Shaping a nanobody against a Cellvibrionaceae DNA methyltransferase

The target is a DNA methyltransferase from Cellvibrionaceae, or possibly one domain of it: MTLPSSLAPFSQRVITLLQSVPYGRVATYGAIAAAAGSPRAARQVVRLLHACSDKYQLPWHRIVNRDGEIVLSDEASRWRQARLLEAEGVSVDARGRVDLPRFGWQPPG

The starting binder is a 115-residue nanobody: QLQLVESGGGLVQAGGSMRLSCAASRNIIDYIFGWHRQAPGKQRELVAKISGDKTLYADSVKGRFTISRDNTKNTVYLQMNSLKVEDTAVYYCAAFDVKTAGDYWGQGTQVTVSS

Predicted structure:
């Protein structure tokens, strides 16, 4: 699917980077934001995931915070993210944390 | 669609025991199950998870709660021992289908622990 030209350039870069996160790996919101050109825009990455994940089939479950934590606001979403990660071989502990040294992926740029 | 029905909740005195059941509408072999709870005014939290024979527990319930399953009865259990007032919550069963990546939730059963 090609991205509509009406999306802001930053949003297009974020969506492209999100689509590149490999199966069985995770990236942080901040690392995606930095690779997209705005290192302080992690909150905008969160907003894009909420608004666009279904539309562009984004691997939203592969994105965690800087501490490797699953931080979605409701437990059903946190449960689902953890289960999707485990289906890809990514271990998630009882507190919803992923071992970033083991499973972290650094976006290019 | 998988349907989940929780049962076994009710009123129990502190120090007591209670067993919750989660009856599934079909075969559970390819599902991961979790028990979650939500106390009034609190966020829902994972209590216990079972995937095959492997289990995982929240720190607050380790040594007191045991999750188990009986594949022949399509039922998952939560044995709760040494209950405390802070265990008072609505308890929810959740399932994740490893083949389709679908998840399903029950309607919840109230557990009230009185001092």
């Amino acid at each position: 699917m090609t991205l509509p030209s009406s999306l802001a350039p930053f949003s297009q870069r974020v969506i492209t980077l999100l689509q590149s996160v490999p199966y069985g790996r995770v990236a942080t919101y901040g690392a995606i934001a930095a690779a997209a050109g705005s290192p302080r825009a992690a909150r905008q990455v969160v907003r894009l995931l909420h608004a666009c994940s279904d539309k562009y089939q984004l691997p939203w479950h592969r994105i965690v915070n800087r501490d490797g934590e699953i931080v979605l606001s409701d437990e059903a979403s946190r449960w689902r993210q953890a289960r999707l990660l485990e289906a890809e071989g990514v271990s998630v502990d009882a507190r919803g944390r992923v071992d970033l040294p083991r499973f972290g992926w650094q976006p290019p740029g | 669609q998988l349907q989940l029905v929780e049962s076994g909740g009710g009123l129990v005195q502190a120090g007591g025991s209670m067993r919750l059941s989660c009856a599934a509408s079909r075969n559970i072999i390819d599902y991961i199950f979790g028990w979650h709870r939500q106390a009034p005014g609190k966020q829902r939290e994972l209590v216990a998870k079972i995937s095959g024979d492997k289990t995982l527990y929240a720190d607050s319930v380790k040594g007191r709660f045991t999750i188990s399953r009986d594949n022949t009865k399509n039922t998952v259990y939560l044995q709760m021992n040494s209950l405390k007032v802070e265990d008072t919550a609505v308890y929810y069963c959740a399932a994740f289908d490893v083949k389709t990546a679908g998840d399903y939730w029950g309607q919840g059963t109230q557990v009230t622990v009185s001092s």

The site has a helical part, including target residues E75, W79, R80, R83, L84, E86 and A87, and a loop running from V92 to R95. Numbering is sequential along each chain and follows no antibody scheme. All structures and outcomes here are predictions from a model, and none has been checked in the laboratory.

In the starting complex, the binder's H36, L46, K49, A94, F96 and W105 gather around target W79. Salt bridges link binder K49 to target E86, binder D59 to target R95, and binder D103 to target R80. Each design is made from the running best, initially this starting nanobody, and compared with it.

The first design makes the binder substitutions F33E and G34W in CDR1, and it ranks far worse. Both original residues only graze target W79. The variant has no reliable predicted pose, so its contacts cannot be read, but a tryptophan in place of glycine could crowd the site, and a charge in place of phenylalanine could disturb the nanobody's fold.

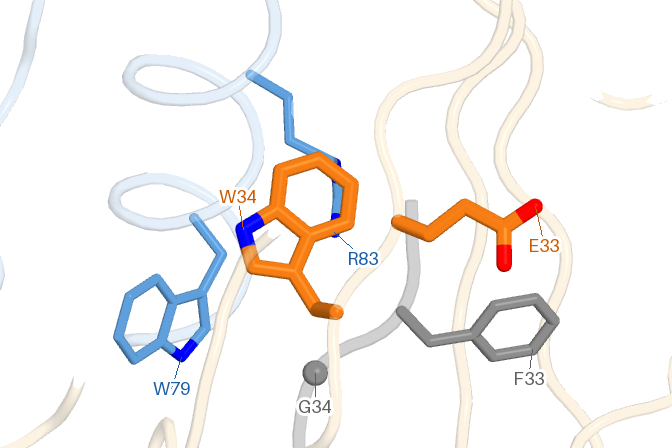
Binder substitutions G34W and F33E, with old side chains in gray, new ones in orange, and target W79 and R83 in blue. These views use one predicted model apiece and draw its polar contacts as dashes; the description keeps to bonds found in a majority of the models.

With G34Y and G102P, computed binding goes down sharply. Binder G34 lightly touches target W79, and G102 in CDR3 does the same with target R80. The model cannot place the variant with confidence. Tyrosine adds bulk and proline restricts the backbone, so either could spoil a position suited to glycine.

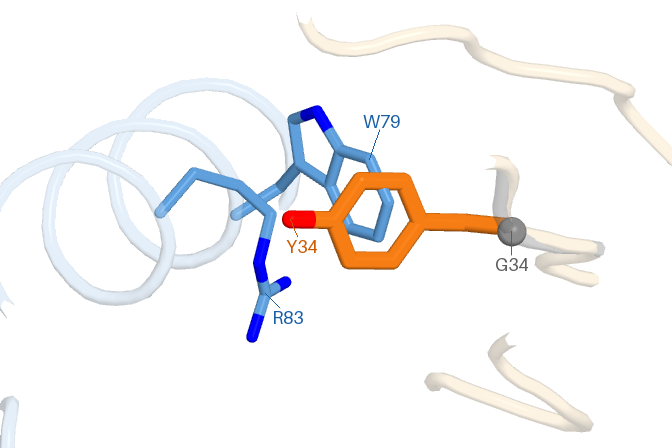
G34Y laid onto the earlier design's pose, beside target W79 and R83.

Pairing G34E with Y57R is strongly disfavored by the calculation. Y57, in the binder's CDR2, originally just brushes target A94, and the new pair yields no dependable pose. A glutamate at binder position 34 may bury a charge beside target W79, though the arginine could also contribute.

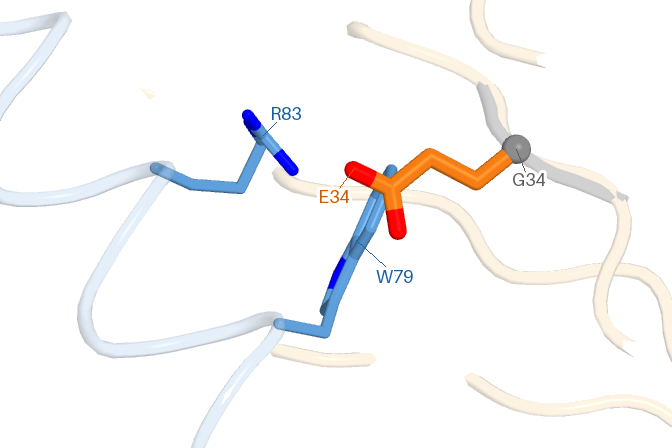
G34E overlaid on the earlier pose, with target W79 and R83.

G34P together with D103K ranks far worse. Binder D103, in CDR3, lies against target R80 and forms a salt bridge with it. The variant's placement is uncertain, but lysine would turn that attraction into repulsion, while proline may distort the binder's backbone near target W79.

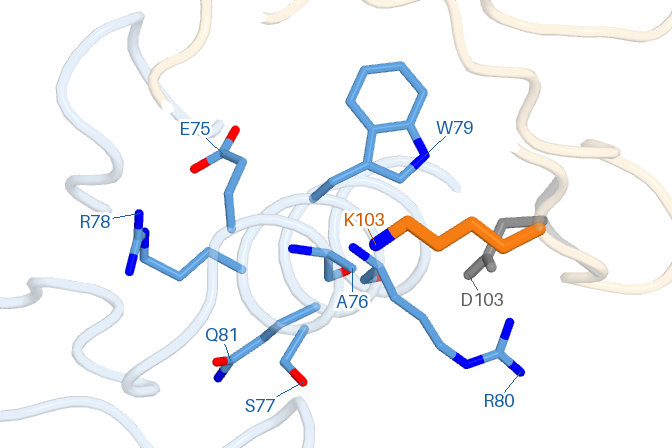
D103K laid onto the earlier pose, alongside target residues E75 through Q81, including R80.

Computed binding drops steeply with the CDR2 substitutions K49H and L56I. Binder K49 rests against target W79 and R83 and pairs with E86, despite the nearby positive charge of R83. Binder L56 meets target A94. No trustworthy pose emerges afterward. Histidine, shorter and mostly neutral, probably cannot keep the salt bridge, although the altered branching of isoleucine may matter too.

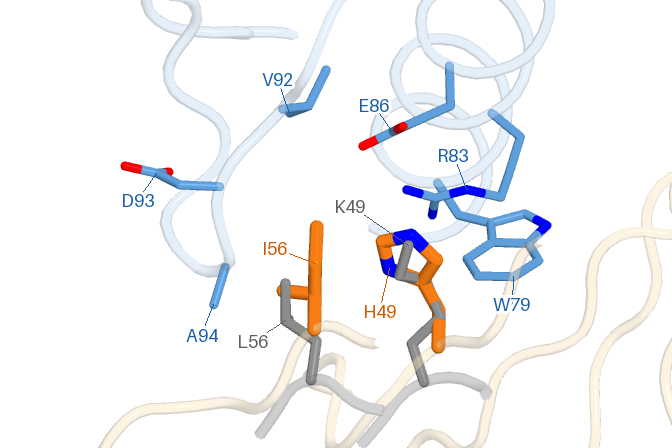
K49H and L56I with target W79, R83, E86 and V92 through A94.

The calculation heavily disfavors G34K combined with Y57D. The original residues make only glancing contact with target W79 and A94, respectively, and the variant has no well-defined pose. Designs with either charge at binder position 34 have now fared badly, which suggests that the sign of the charge is not the main problem.

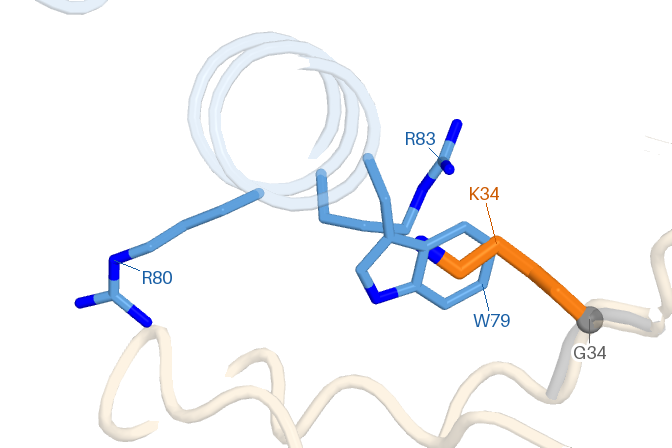
G34K placed on the earlier pose, near target W79, R80 and R83.

F96W, on its own, ranks worse. In the running best, this CDR3 phenylalanine nestles among target W79, R83 and L84, whereas with tryptophan the model is unsure where the binder sits. Since nothing else changes, the loss belongs to this position. Being aromatic is apparently not enough, and the larger ring system may fit the space poorly.

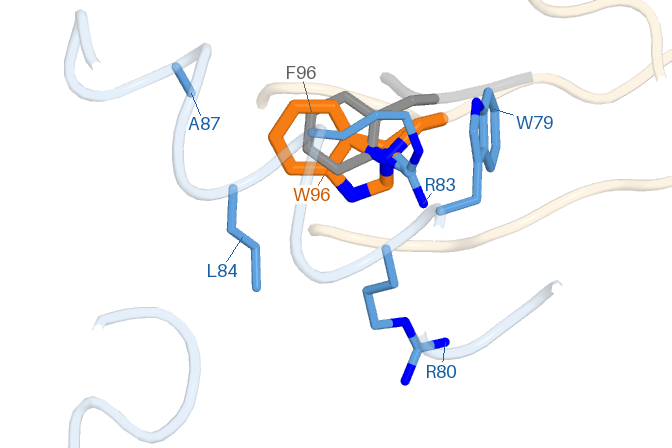
F96W among target W79, R80, R83, L84 and A87.

Combining I32V with F96M sends computed binding far down. Binder I32, in CDR1, leans on target R83, which F96 also contacts. There is no reliable pose to inspect, but valine would shorten one contact surface and methionine would replace a flat, rigid ring with a flexible chain. Either could loosen the fit against the helix.

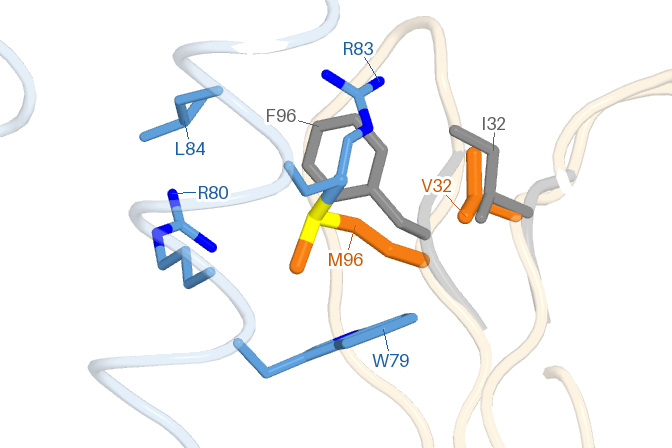
F96M and I32V with target W79, R80, R83 and L84.

A design carrying F33I and G34M ranks far worse. The faint contacts of binder F33 and G34 with target W79 give way to an uncertain pose. Both replacements are hydrophobic, so a nonpolar character at these positions does not seem sufficient.

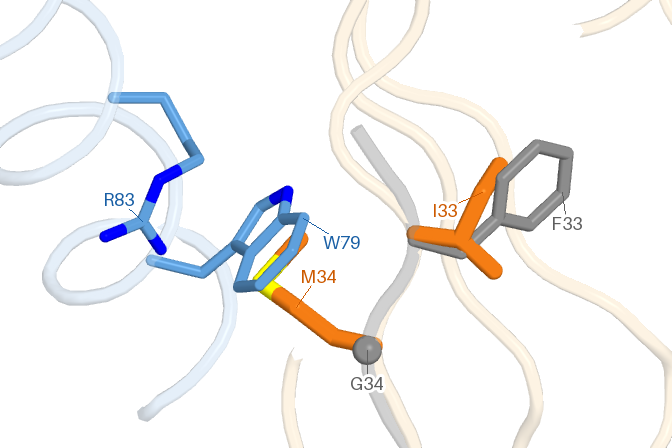
G34M and F33I superimposed on the earlier pose, beside target W79 and R83.

F33Y with G34S is strongly disfavored by the calculation. These are modest changes beside target W79, yet the model again finds no convincing placement. The sparse original contacts do not explain so large a loss. Binder position 34 may have no room for a side chain, although it has never been changed alone.

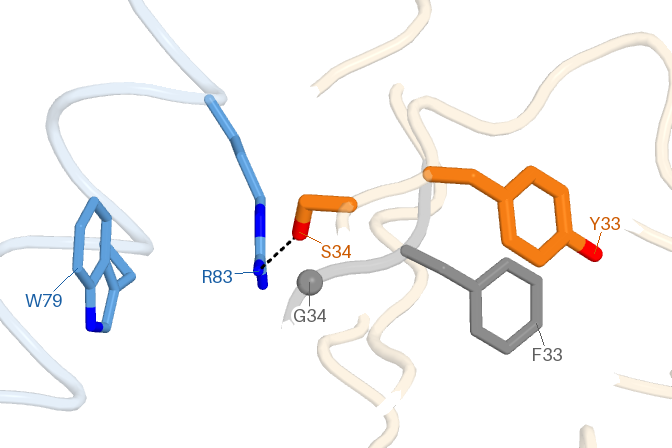
G34S and F33Y next to target W79 and R83.

With A101H, computed binding goes up. The binder's CDR3 alanine makes a backbone hydrogen bond to target R80. Histidine keeps that bond and also reaches target L84 and A87. The likely benefit is that its ring covers nonpolar helix surface beyond the reach of a methyl group. A101H is carried forward in the new running best.

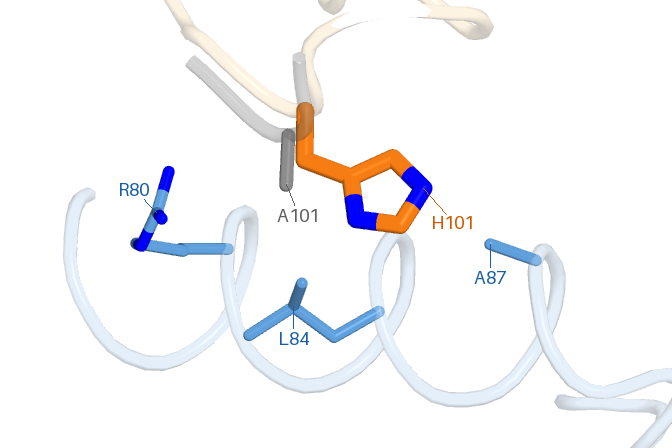
A101H with target R80, L84 and A87.

Adding S51N and A58I in CDR2 gives a design that ranks better. Neither original residue has a consistent contact with the target. Afterward, binder N51 grazes target E86, and binder I58 grazes target A94. A polar amide suits the neighborhood of a glutamate, and isoleucine suits an alanine, but such light contacts explain little and neither substitution can take the credit alone. Both join A101H in the running best.

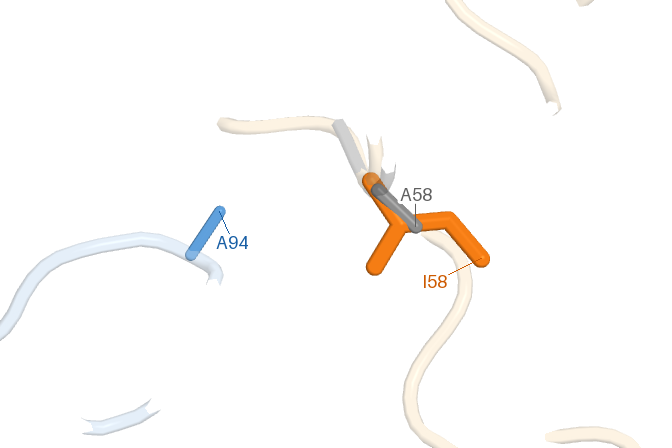
A58I beside target A94.

I32D plus F96L ranks far below that design. Binder I32 lies against target R83, and F96 against W79, R83 and L84, while the variant cannot be placed reliably. Aspartate might seem a natural partner for arginine, but it gives up nonpolar surface, and leucine removes the aromatic face next door. Any charge attraction appears insufficient to compensate.

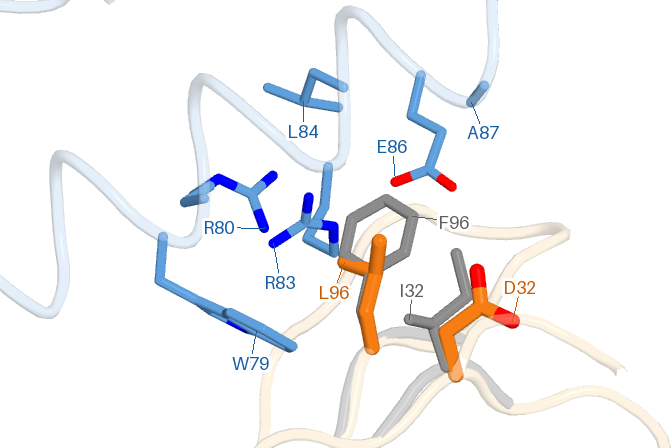
F96L and I32D laid onto the earlier pose, with target W79, R80, R83, L84, E86 and A87.

For I32L with D103S, computed binding falls a long way. In the running best, binder I32 contacts target R83, and binder D103 hydrogen-bonds to target W79 as well as lying against R80 in a salt bridge. The variant's pose is unresolved. Serine cannot supply the negative charge, a plausible cause, though reshaping binder position 32 may add to the loss.

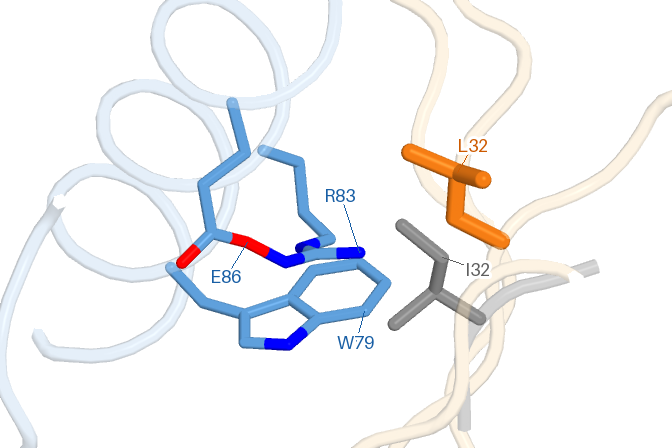
I32L near target W79, R83 and E86.

The single substitution L56F is heavily disfavored by the calculation. Binder L56 sits against D93 and A94 in the target loop, but phenylalanine keeps no lasting contact with the target. The salt bridge from binder D59 to target R95 also disappears. The larger, stiffer side chain seems to fit this loop poorly and to unsettle a neighboring interaction.

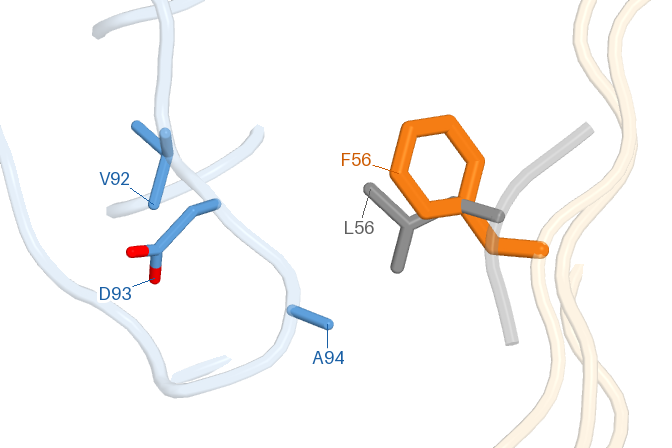
L56F beside target V92, D93 and A94.

K49G and D103L together rank far worse. They remove the binder charges that pair with target E86 and R80, and both original side chains also touch target W79. No dependable pose remains. Losing these salt bridges is a reasonable explanation, but the costs of the two substitutions cannot be separated.

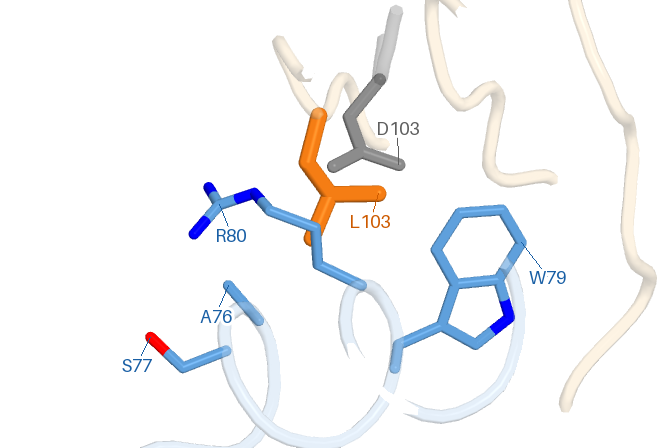
D103L with target A76, S77, W79 and R80.

The calculation favors L56D paired with Y57N. Binder D56 keeps leucine's contacts with target D93 and A94 and adds a hydrogen bond to the backbone of that alanine. Binder N57, like the tyrosine before it, only brushes target A94. Elsewhere, binder I32 gains contact with target E86, binder L46 reaches target A94, and binder K49 hydrogen-bonds to the backbone of target V92. In exchange, close packing is lost between binder K49 and target R83, and between binder D103 and target R80, though the latter salt bridge survives.

The new aspartate sits near the like charge of target D93, which would ordinarily be a penalty. A compact side chain that can bond to the loop's backbone may outweigh that cost, although Y57N could share in the gain. Both substitutions are kept.

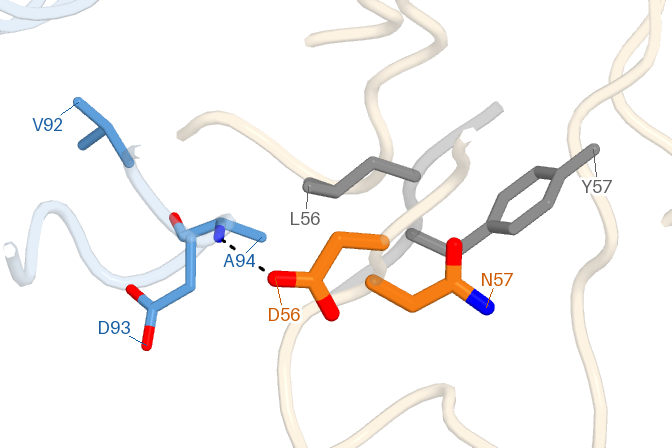
L56D and Y57N with target V92, D93 and A94.

The best design overall carries S51N, L56D, Y57N, A58I and A101H. It ranks far better than the start, and the model has moderate confidence in its interface. Its sequence is: QLQLVESGGGLVQAGGSMRLSCAASRNIIDYIFGWHRQAPGKQRELVAKINGDKTDNIDSVKGRFTISRDNTKNTVYLQMNSLKVEDTAVYYCAAFDVKTHGDYWGQGTQVTVSS

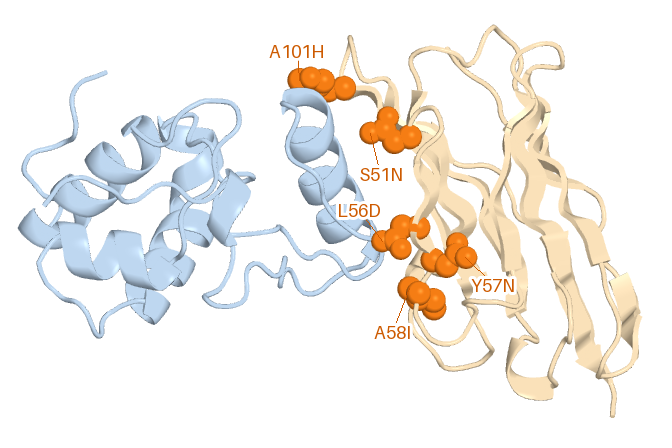
The whole final complex, with the target in pale blue, the binder in pale orange, and side chains that differ from the start as orange spheres.

Against this target, the predictions favor a close-fitting, largely nonpolar surround for W79, supplied by binder H36, L46, A94, F96 and W105. Phenylalanine is preferred to tryptophan at binder position 96, and histidine to alanine at 101, where it extends contact to target L84. Around that center, the favored designs keep binder I32 against target R83, hydrogen bonds from binder H36 and L46 to target E75, and complementary charges: binder K49 for target E86, D103 for R80, and D59 for R95. The evidence for I32, K49 and D103 comes from paired substitutions, and that for the framework residues and binder A94 from modelled contacts alone.

At the target loop, the predictions favor a compact hydrogen-bond acceptor at binder position 56, tested together with N57, and a nonpolar neighbor, I58, which arrives with N51 and ends up resting on target A94. They argue against a bulky ring at binder position 56, reshaping F96, and removing or reversing the salt-bridge charges. They also favor leaving binder G34 alone: it hardly contacts the target, yet every design that replaces it, always alongside another substitution, ranks far worse.